# Mutating a minibinder against a DUF6457 domain-containing protein

A lone tryptophan stands out among the leucines, valines and alanines of a mostly helical site on the target, a DUF6457 domain-containing protein. The binder was an 89-residue minibinder.

Target sequence: MGGCPRAGPPPGRGCGTGARRHPGRQQEATMTNLERWVDALASDLDLDPEVVDIGALLDLARDAAHGIERPAAPLTTFVAGYVAGLAAHDGSGRTVQDVLDRTAELALAWTPEPELPGTAAQAETQD

Starting binder: KKNDDIDDILDALEKLYELILDLVKDNEEAKELAEKSFEALVNFIKNANDDDDDDDDDDDDDDDDDDKIIIAIVIFVVLIGYIIAKKKS

Predicted starting complex, target first:
């Protein structure tokens, strides 16, 4: 009797089975694959997974894809990660965030090539 | 149309992968890691790239599938670049 509503859909685990086996199931459904992938890579590479700011990385990739072109997303993020890794050792004091911010700034300022410098495609000819 | 964005991204990724393998060819551990990571990424892309109704009628309606693929590629290349830079230092 003990009011075990497990037979129904209610708390199910009220009888103390498999306690706490699902830490953040909802997170697992939305970002689990990406977070597990980051955790696995960081673990194998002796990295602190908190160094990986997934949101900031996604913002940078979006800025590159929209500011330059979609294939630029993997290229730009690779260079940013590589530079951030160099900055961690070069004593410059630059953080990963500094590198990401700088890279995003460049991507957002990028202008699709307007037919090389000197083209008259511009709105004005210097009168 | 539907193979334009993904094919371009995969081509860039493949070129990056070749560069990464060359950078780490002297480090067996890093090489094995890069290969494992690349295969995981490819599997993720294959599962996300089975778009059934990817028509551009709504003009550039890159829903979840394309975003997920770009996100996975971004995370992969950033982590690999960061790690390579750390190990090279």
């Amino acid at each position: 009797m003990g009011g075990c509503p497990r037979a129904g859909p209610p708390p199910g685990r009220g009888c103390g089975t498999g306690a706490r086996r699902h830490p953040g199931r909802q997170q697992e459904a939305t970002m689990t694959n990406l977070e597990r992938w980051v955790d696995a890579l960081a673990s194998d590479l002796d990295l602190d997974p908190e160094v990986v700011d997934i949101g900031a990385l996604l913002d940078l990739a979006r800025d590159a894809a929209h500011g330059i072109e979609r294939p630029a997303a993997p290229l730009t993020t690779f260079v940013a990660g590589y530079v951030a890794g160099l900055a961690a050792h070069d004593g410059s004091g630059r953080t990963v965030q500094d590198v990401l911010d700088r890279t995003a700034e460049l991507a957002l300022a990028w202008t699709p090539e307007p037919e090389l410098p000197g083209t008259a495609a511009q709105a004005e000819t210097q009168d | 149309k539907k193979n334009d964005d993904i094919d371009d991204i995969l081509d860039a990724l493949e070129k990056l992968y070749e560069l990464i393998l060359d950078l780490v060819k002297d480090n067996e551990e890093a090489k094995e890691l890069a290969e494992k990571s690349f295969e995981a990424l490819v599997n993720f892309i294959k599962n996300a790239n089975d778009d059934d109704d990817d028509d551009d009628d709504d003009d550039d309606d890159d829903d979840d599938d394309d975003d997920k693929i770009i996100i996975a590629i971004v995370i992969f290349v950033v982590l690999i670049g960061y790690i390579i830079a750390k190990k090279k230092s």

Every structure and binding change described here was computed, not measured. Each mutant was made from the best design so far, and mutations always refer to the binder.

## 1. V78L

Binder Val78, in helix 3, had no assignable contacts because the starting design could not be placed reliably. Under V78L, predicted affinity went down. The mutant's placement was also uncertain, leaving no structural explanation.

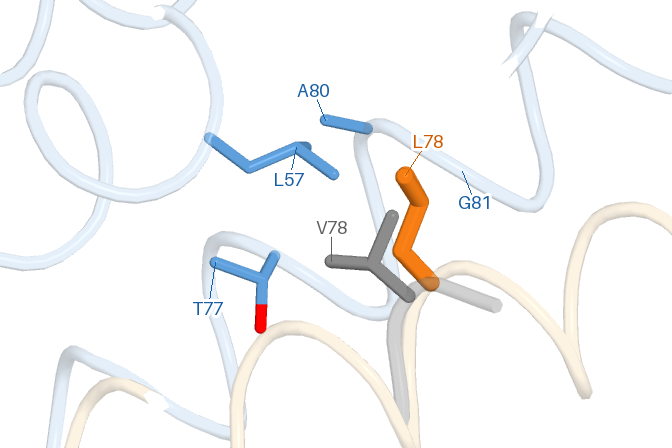
V78L with target Leu57, Thr77, Ala80 and Gly81 (old side chain gray, new one orange, target residues blue). The close-ups each come from a single predicted structure, whose polar contacts are dashed; the text goes by what most predictions agree on, which may be fewer bonds.

## 2. K86E

Binder Lys86, late in helix 3, likewise had no known partners. The K86E mutant was expected to bind more tightly than the start and was carried forward. Glu86 lay against target His89 and hydrogen-bonded to it. Removing lysine's positive charge may have mattered as much as that bond.

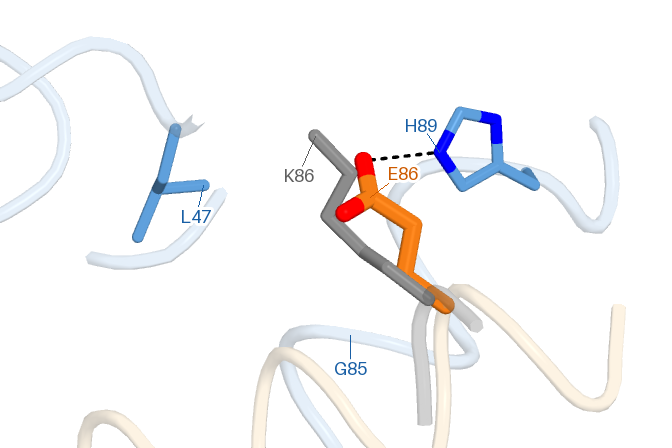
K86E beside target Leu47, Gly85 and His89.

## 3. A12V/L33E

Binder Ala12 (helix 1) grazed target Leu75, and binder Leu33 (helix 2) rested on target Leu45. Taking on A12V/L33E brought a large predicted loss of binding, and the pair was dropped. No reliable placement remained. Valine may have crowded its neighbors, or glutamate may have repelled target Asp44 and Asp46; neither was tested alone.

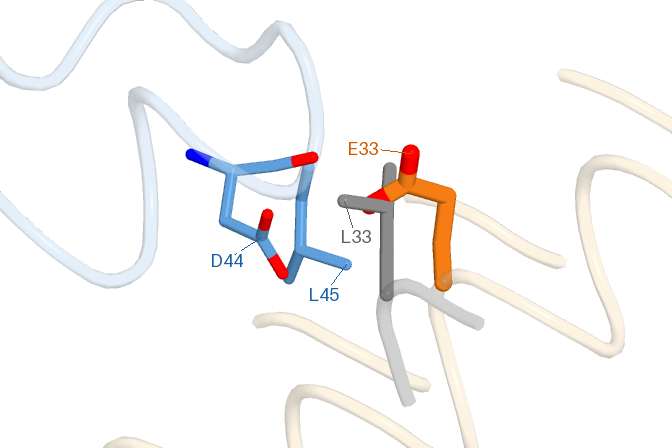
L33E near target Asp44 and Leu45.

## 4. I71A/A85L

In binder helix 3, Ile71 touched target Leu34 and Leu58, while Ala85 met target Tyr82, Gly85 and Leu86. For I71A/A85L, the modelled interface bound far worse, so neither mutation was kept. The arrangement became uncertain. Leucine may have been too bulky opposite the target's glycine, though shortening residue 71 could also have contributed.

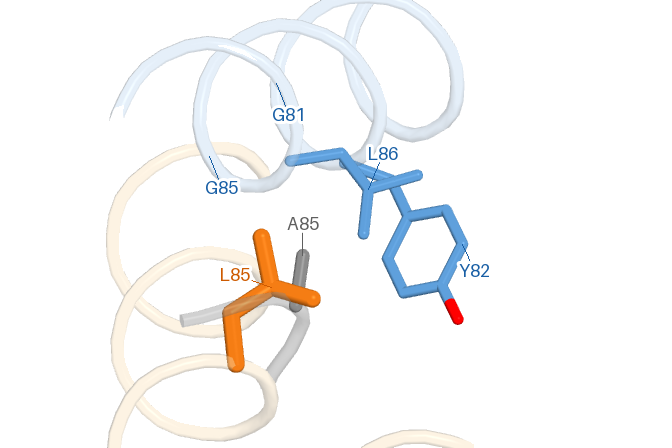
A85L with target Gly81, Tyr82, Gly85 and Leu86.

## 5. F44Y

Binder Phe44, in helix 2, leaned on target Asn33 and Leu34. With F44Y, the binder was predicted to bind far less avidly, and phenylalanine stayed. The mutant had no dependable placement, so contacts could not explain the cost of one added hydroxyl.

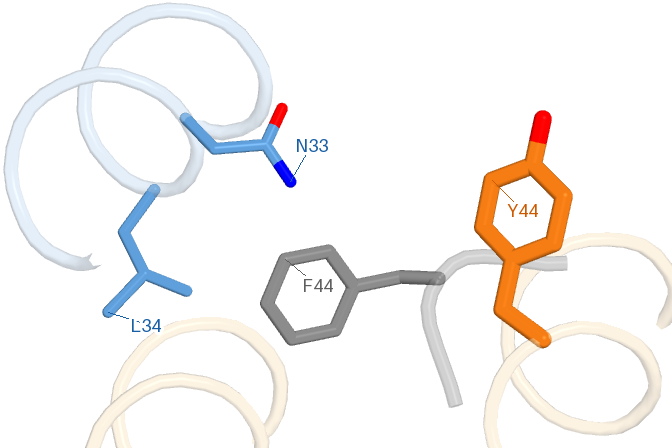
F44Y laid onto the earlier design's pose, with target Asn33 and Leu34.

## 6. L33K

Binder Leu33, in contact with target Leu45, was now changed alone. The L33K mutant was computed to associate more readily and became the best design so far. Lys33 kept that contact. Binder Ile75 gained target Val52, while contacts with target Ala61 and the Gly81 backbone lapsed. Lysine plausibly offered hydrocarbon to the leucine and a positive charge to the flanking aspartates, although no salt bridge appeared in this model.

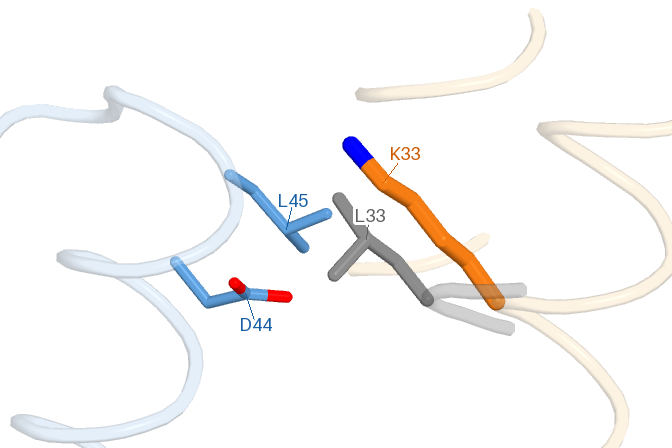
L33K beside target Asp44 and Leu45.

## 7. I75V/E86M

Binder Ile75, in helix 3, nestled among target Leu34, Trp37, Val38, Val52 and Ile54; binder Glu86 by now only brushed target Leu47. Under I75V/E86M, predicted affinity held about steady, and the pair was not adopted. Val75 kept only target Trp37 and Val38, Met86 reached target His89, and the backbone hydrogen bond to target Gly81 returned. Gains and losses may have cancelled.

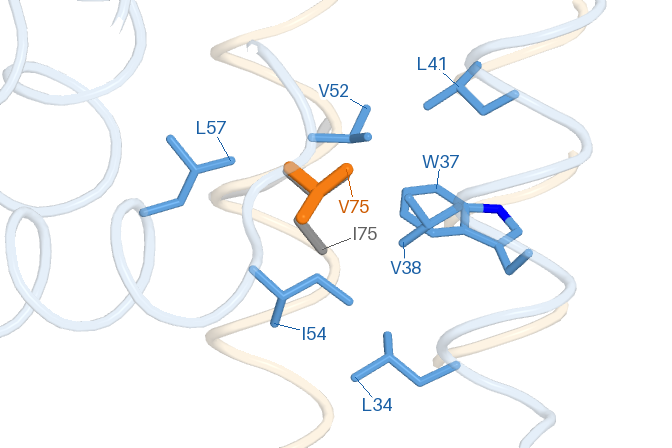
I75V among target Leu34, Trp37, Val38, Val52 and Ile54.

## 8. I70V

Binder Ile70, in helix 3, made glancing contact with target Arg70. The I70V mutant was expected to bind about as well as the best design so far, which stood. Val70 had no persistent partner, suggesting a peripheral position. A new salt bridge from binder Asp5 to target Arg70 came with no net predicted gain.

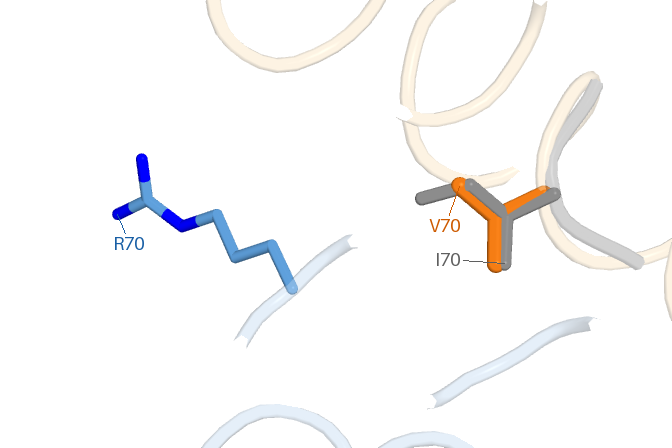
I70V near target Arg70.

## 9. S89A

Ser89, in the binder's terminal loop, scarcely reached target His89. Taking on S89A left modelled binding essentially unchanged, and serine was retained. Ala89 settled against the histidine, but a contact at the chain's end probably counted for little.

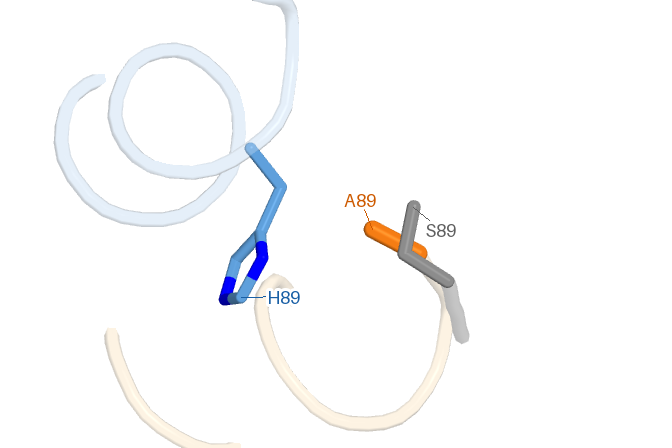
S89A beside target His89.

## 10. I75M

Binder Ile75 still occupied the hydrophobic patch around target Trp37 and Val38. For I75M, the predicted interface bound far worse, and the mutant was discarded. It could not be positioned with confidence. Methionine is also hydrophobic, so its longer, flexible shape was the likelier problem.

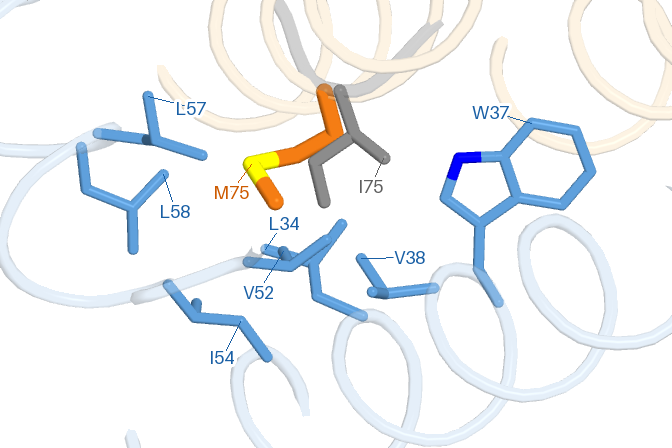
I75M with target Leu34, Trp37, Val38, Val52 and Ile54.

## 11. F44Y/I71V

Binder Phe44 touched target Asn33 and Leu34, and binder Ile71 touched target Leu34 and Leu58. With F44Y/I71V, the binder was predicted to bind about as avidly as before; the pair was not kept. Tyr44 retained only target Asn33, while Val71 held both leucines. Tyrosine's earlier cost thus seemed to depend on context, perhaps on Val71 or the intervening L33K.

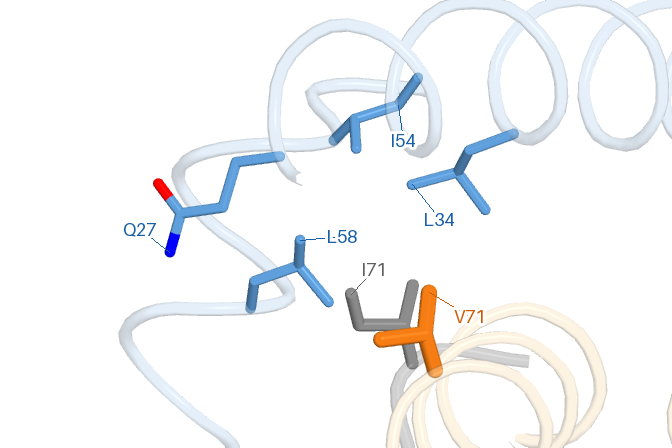
I71V with target Gln27, Leu34, Ile54 and Leu58.

## 12. A72W/I84W

In binder helix 3, Ala72 skimmed target Leu34 and Trp37, and Ile84 lay against target Tyr82. The A72W/I84W mutant was computed to associate far less readily and was set aside. No trustworthy complex emerged. Either tryptophan, or both, may have been too large to let the helix sit close.

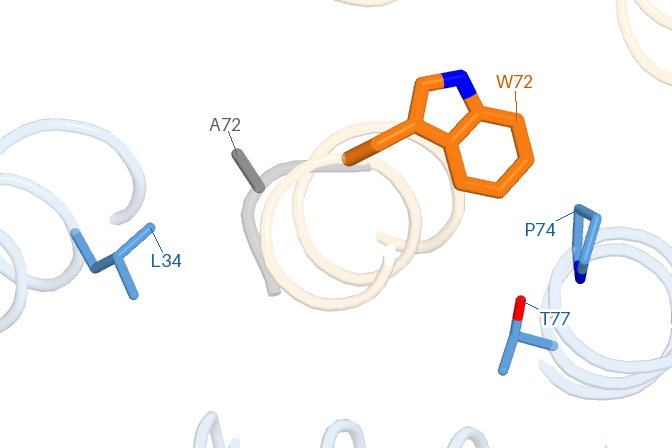
A72W with target Leu34, Pro74 and Thr77.

## 13. I75Y

This mutation put a ring where binder Ile75 met target Trp37 and its aliphatic neighbors. Under I75Y, predicted affinity fell sharply, so isoleucine stayed. The placement again became unreliable. Together with the methionine and valine mutants, this suggested a patch suited to compact, branched side chains.

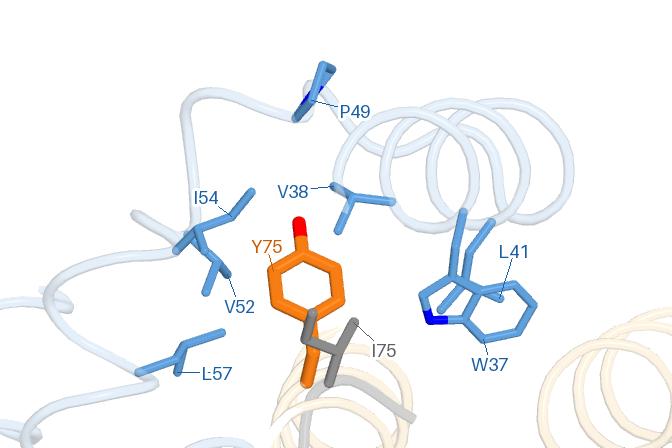
I75Y among target Trp37, Val38, Leu41, Val52 and Ile54.

## 14. F44V

Binder Phe44 still spanned target Asn33 and Leu34. The F44V mutant was expected to bind less tightly and was not retained. Val44 reached only target Leu34. The ring's lost surface may have outweighed new salt bridges from binder Asp5 and Lys33 to target Arg70 and Asp44, respectively.

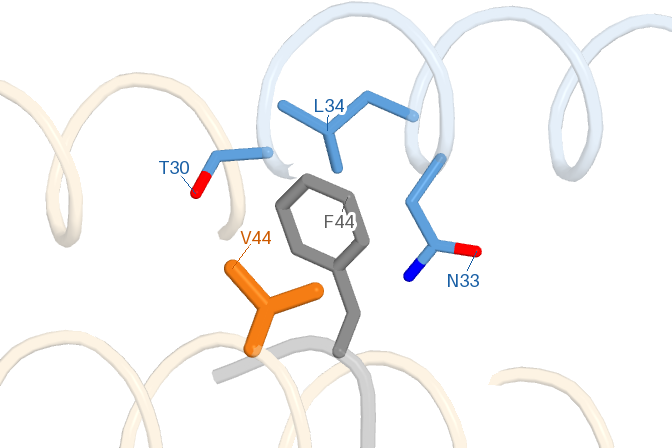
F44V near target Thr30, Asn33 and Leu34.

## 15. V77E/Y82I

In helix 3, binder Val77 contacted target Thr77 and Phe78, and binder Tyr82 covered target Leu47, Val51, Ala84 and Gly85. Taking on V77E/Y82I caused a large loss of modelled binding, and both were dropped. Glu77 added target Pro74, while Ile82 touched only target Leu47 and Gly81, with a backbone hydrogen bond to the latter. Burying a charge, losing the broad ring, or both were plausible causes.

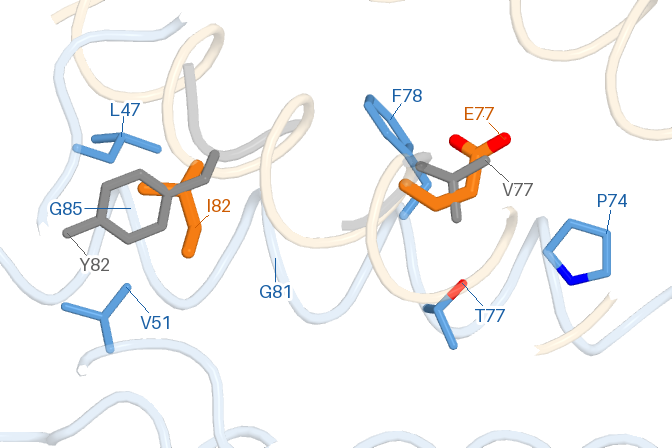
V77E/Y82I with target Leu47, Val51, Pro74, Thr77, Phe78 and Gly81.

## 16. A40M/I71N

Binder Ala40, in helix 2, touched only target Trp37; binder Ile71 met target Leu34 and Leu58. For A40M/I71N, the predicted interface bound better, and both mutations were carried forward. Met40 stretched across target Trp37, Ala40, Leu41 and Asp44, while Asn71 kept both leucines. Binder Lys33 and Lys36 formed salt bridges with target Asp46 and Asp44, respectively, although binder Phe44 lost target Leu34 and binder Ile75 lost target Val52. Methionine's reach may have helped, but neither mutation was isolated.

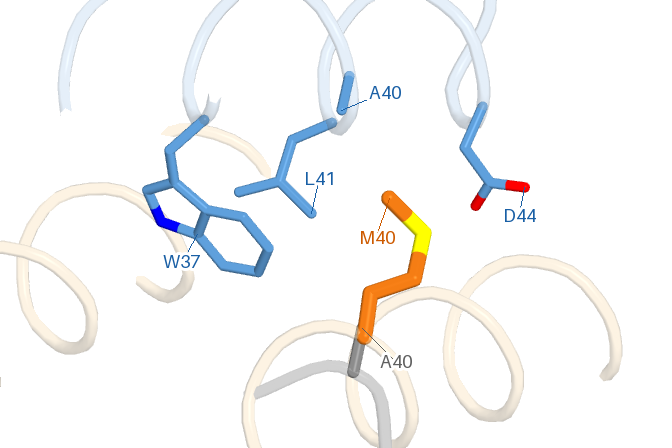
A40M with target Trp37, Ala40, Leu41 and Asp44.

## 17. V78F/I83M

In binder helix 3, Val78 touched target Leu57 and Thr77, while Ile83 just reached target Leu45 and Leu47. With V78F/I83M, the binder was predicted to bind more avidly, and the pair was kept. Binder Phe78 lodged among target Val51, Val52, Leu57, Ala80, Gly81 and Val96. Met83 rested on target Leu45, and binder Ile84 gained target Phe78. The ring may have filled a hydrophobic hollow, though the credit belonged to the pair.

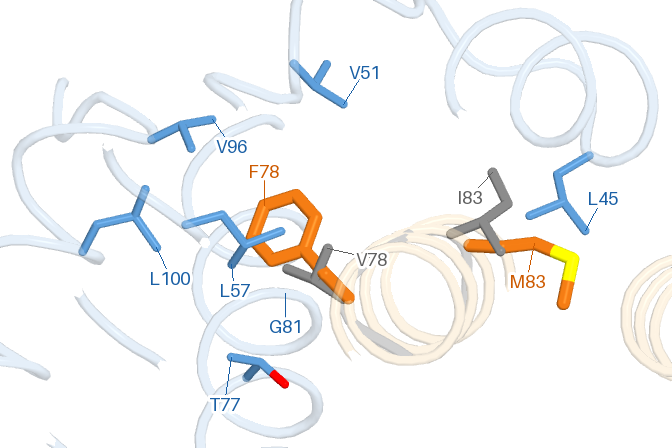
V78F/I83M with target Leu45, Val51, Leu57, Gly81 and Val96.

## What this target wants

The best design overall carried L33K/A40M/I71N/V78F/I83M/K86E. Its interface was modelled confidently, and its predicted binding was far better than the start's.

Final binder: KKNDDIDDILDALEKLYELILDLVKDNEEAKEKAEKSFEMLVNFIKNANDDDDDDDDDDDDDDDDDDKIINAIVIFVFLIGYMIAEKKS

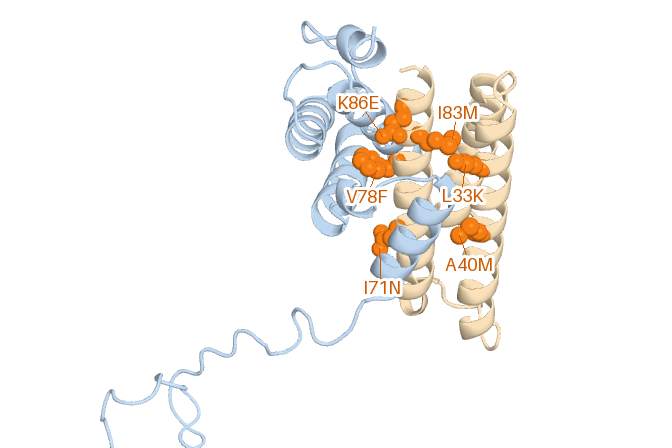
The final complex, with the target pale blue, the binder pale orange and side chains differing from the start as orange spheres.

The predictions favored a largely hydrophobic binder helix 3 as the core of the interface: compact, branched Ile75, nonpolar Val77, aromatic Phe78 and Tyr82, and small Ala72 and Ala85. On binder helix 2, they favored long, hydrophobic Met40 and aromatic Phe44 beside target Trp37, with Lys33 facing the target's aspartates. Opposite target His89, glutamate was preferred to lysine at binder position 86. Modest changes at binder positions 70 and 89 mattered little.

The predictions argued against methionine or tyrosine at binder position 75 and valine at 44. Less certainly, because the evidence came from paired mutations, they discouraged acids at 33 and 77 and added bulk at 72, 84 and 85.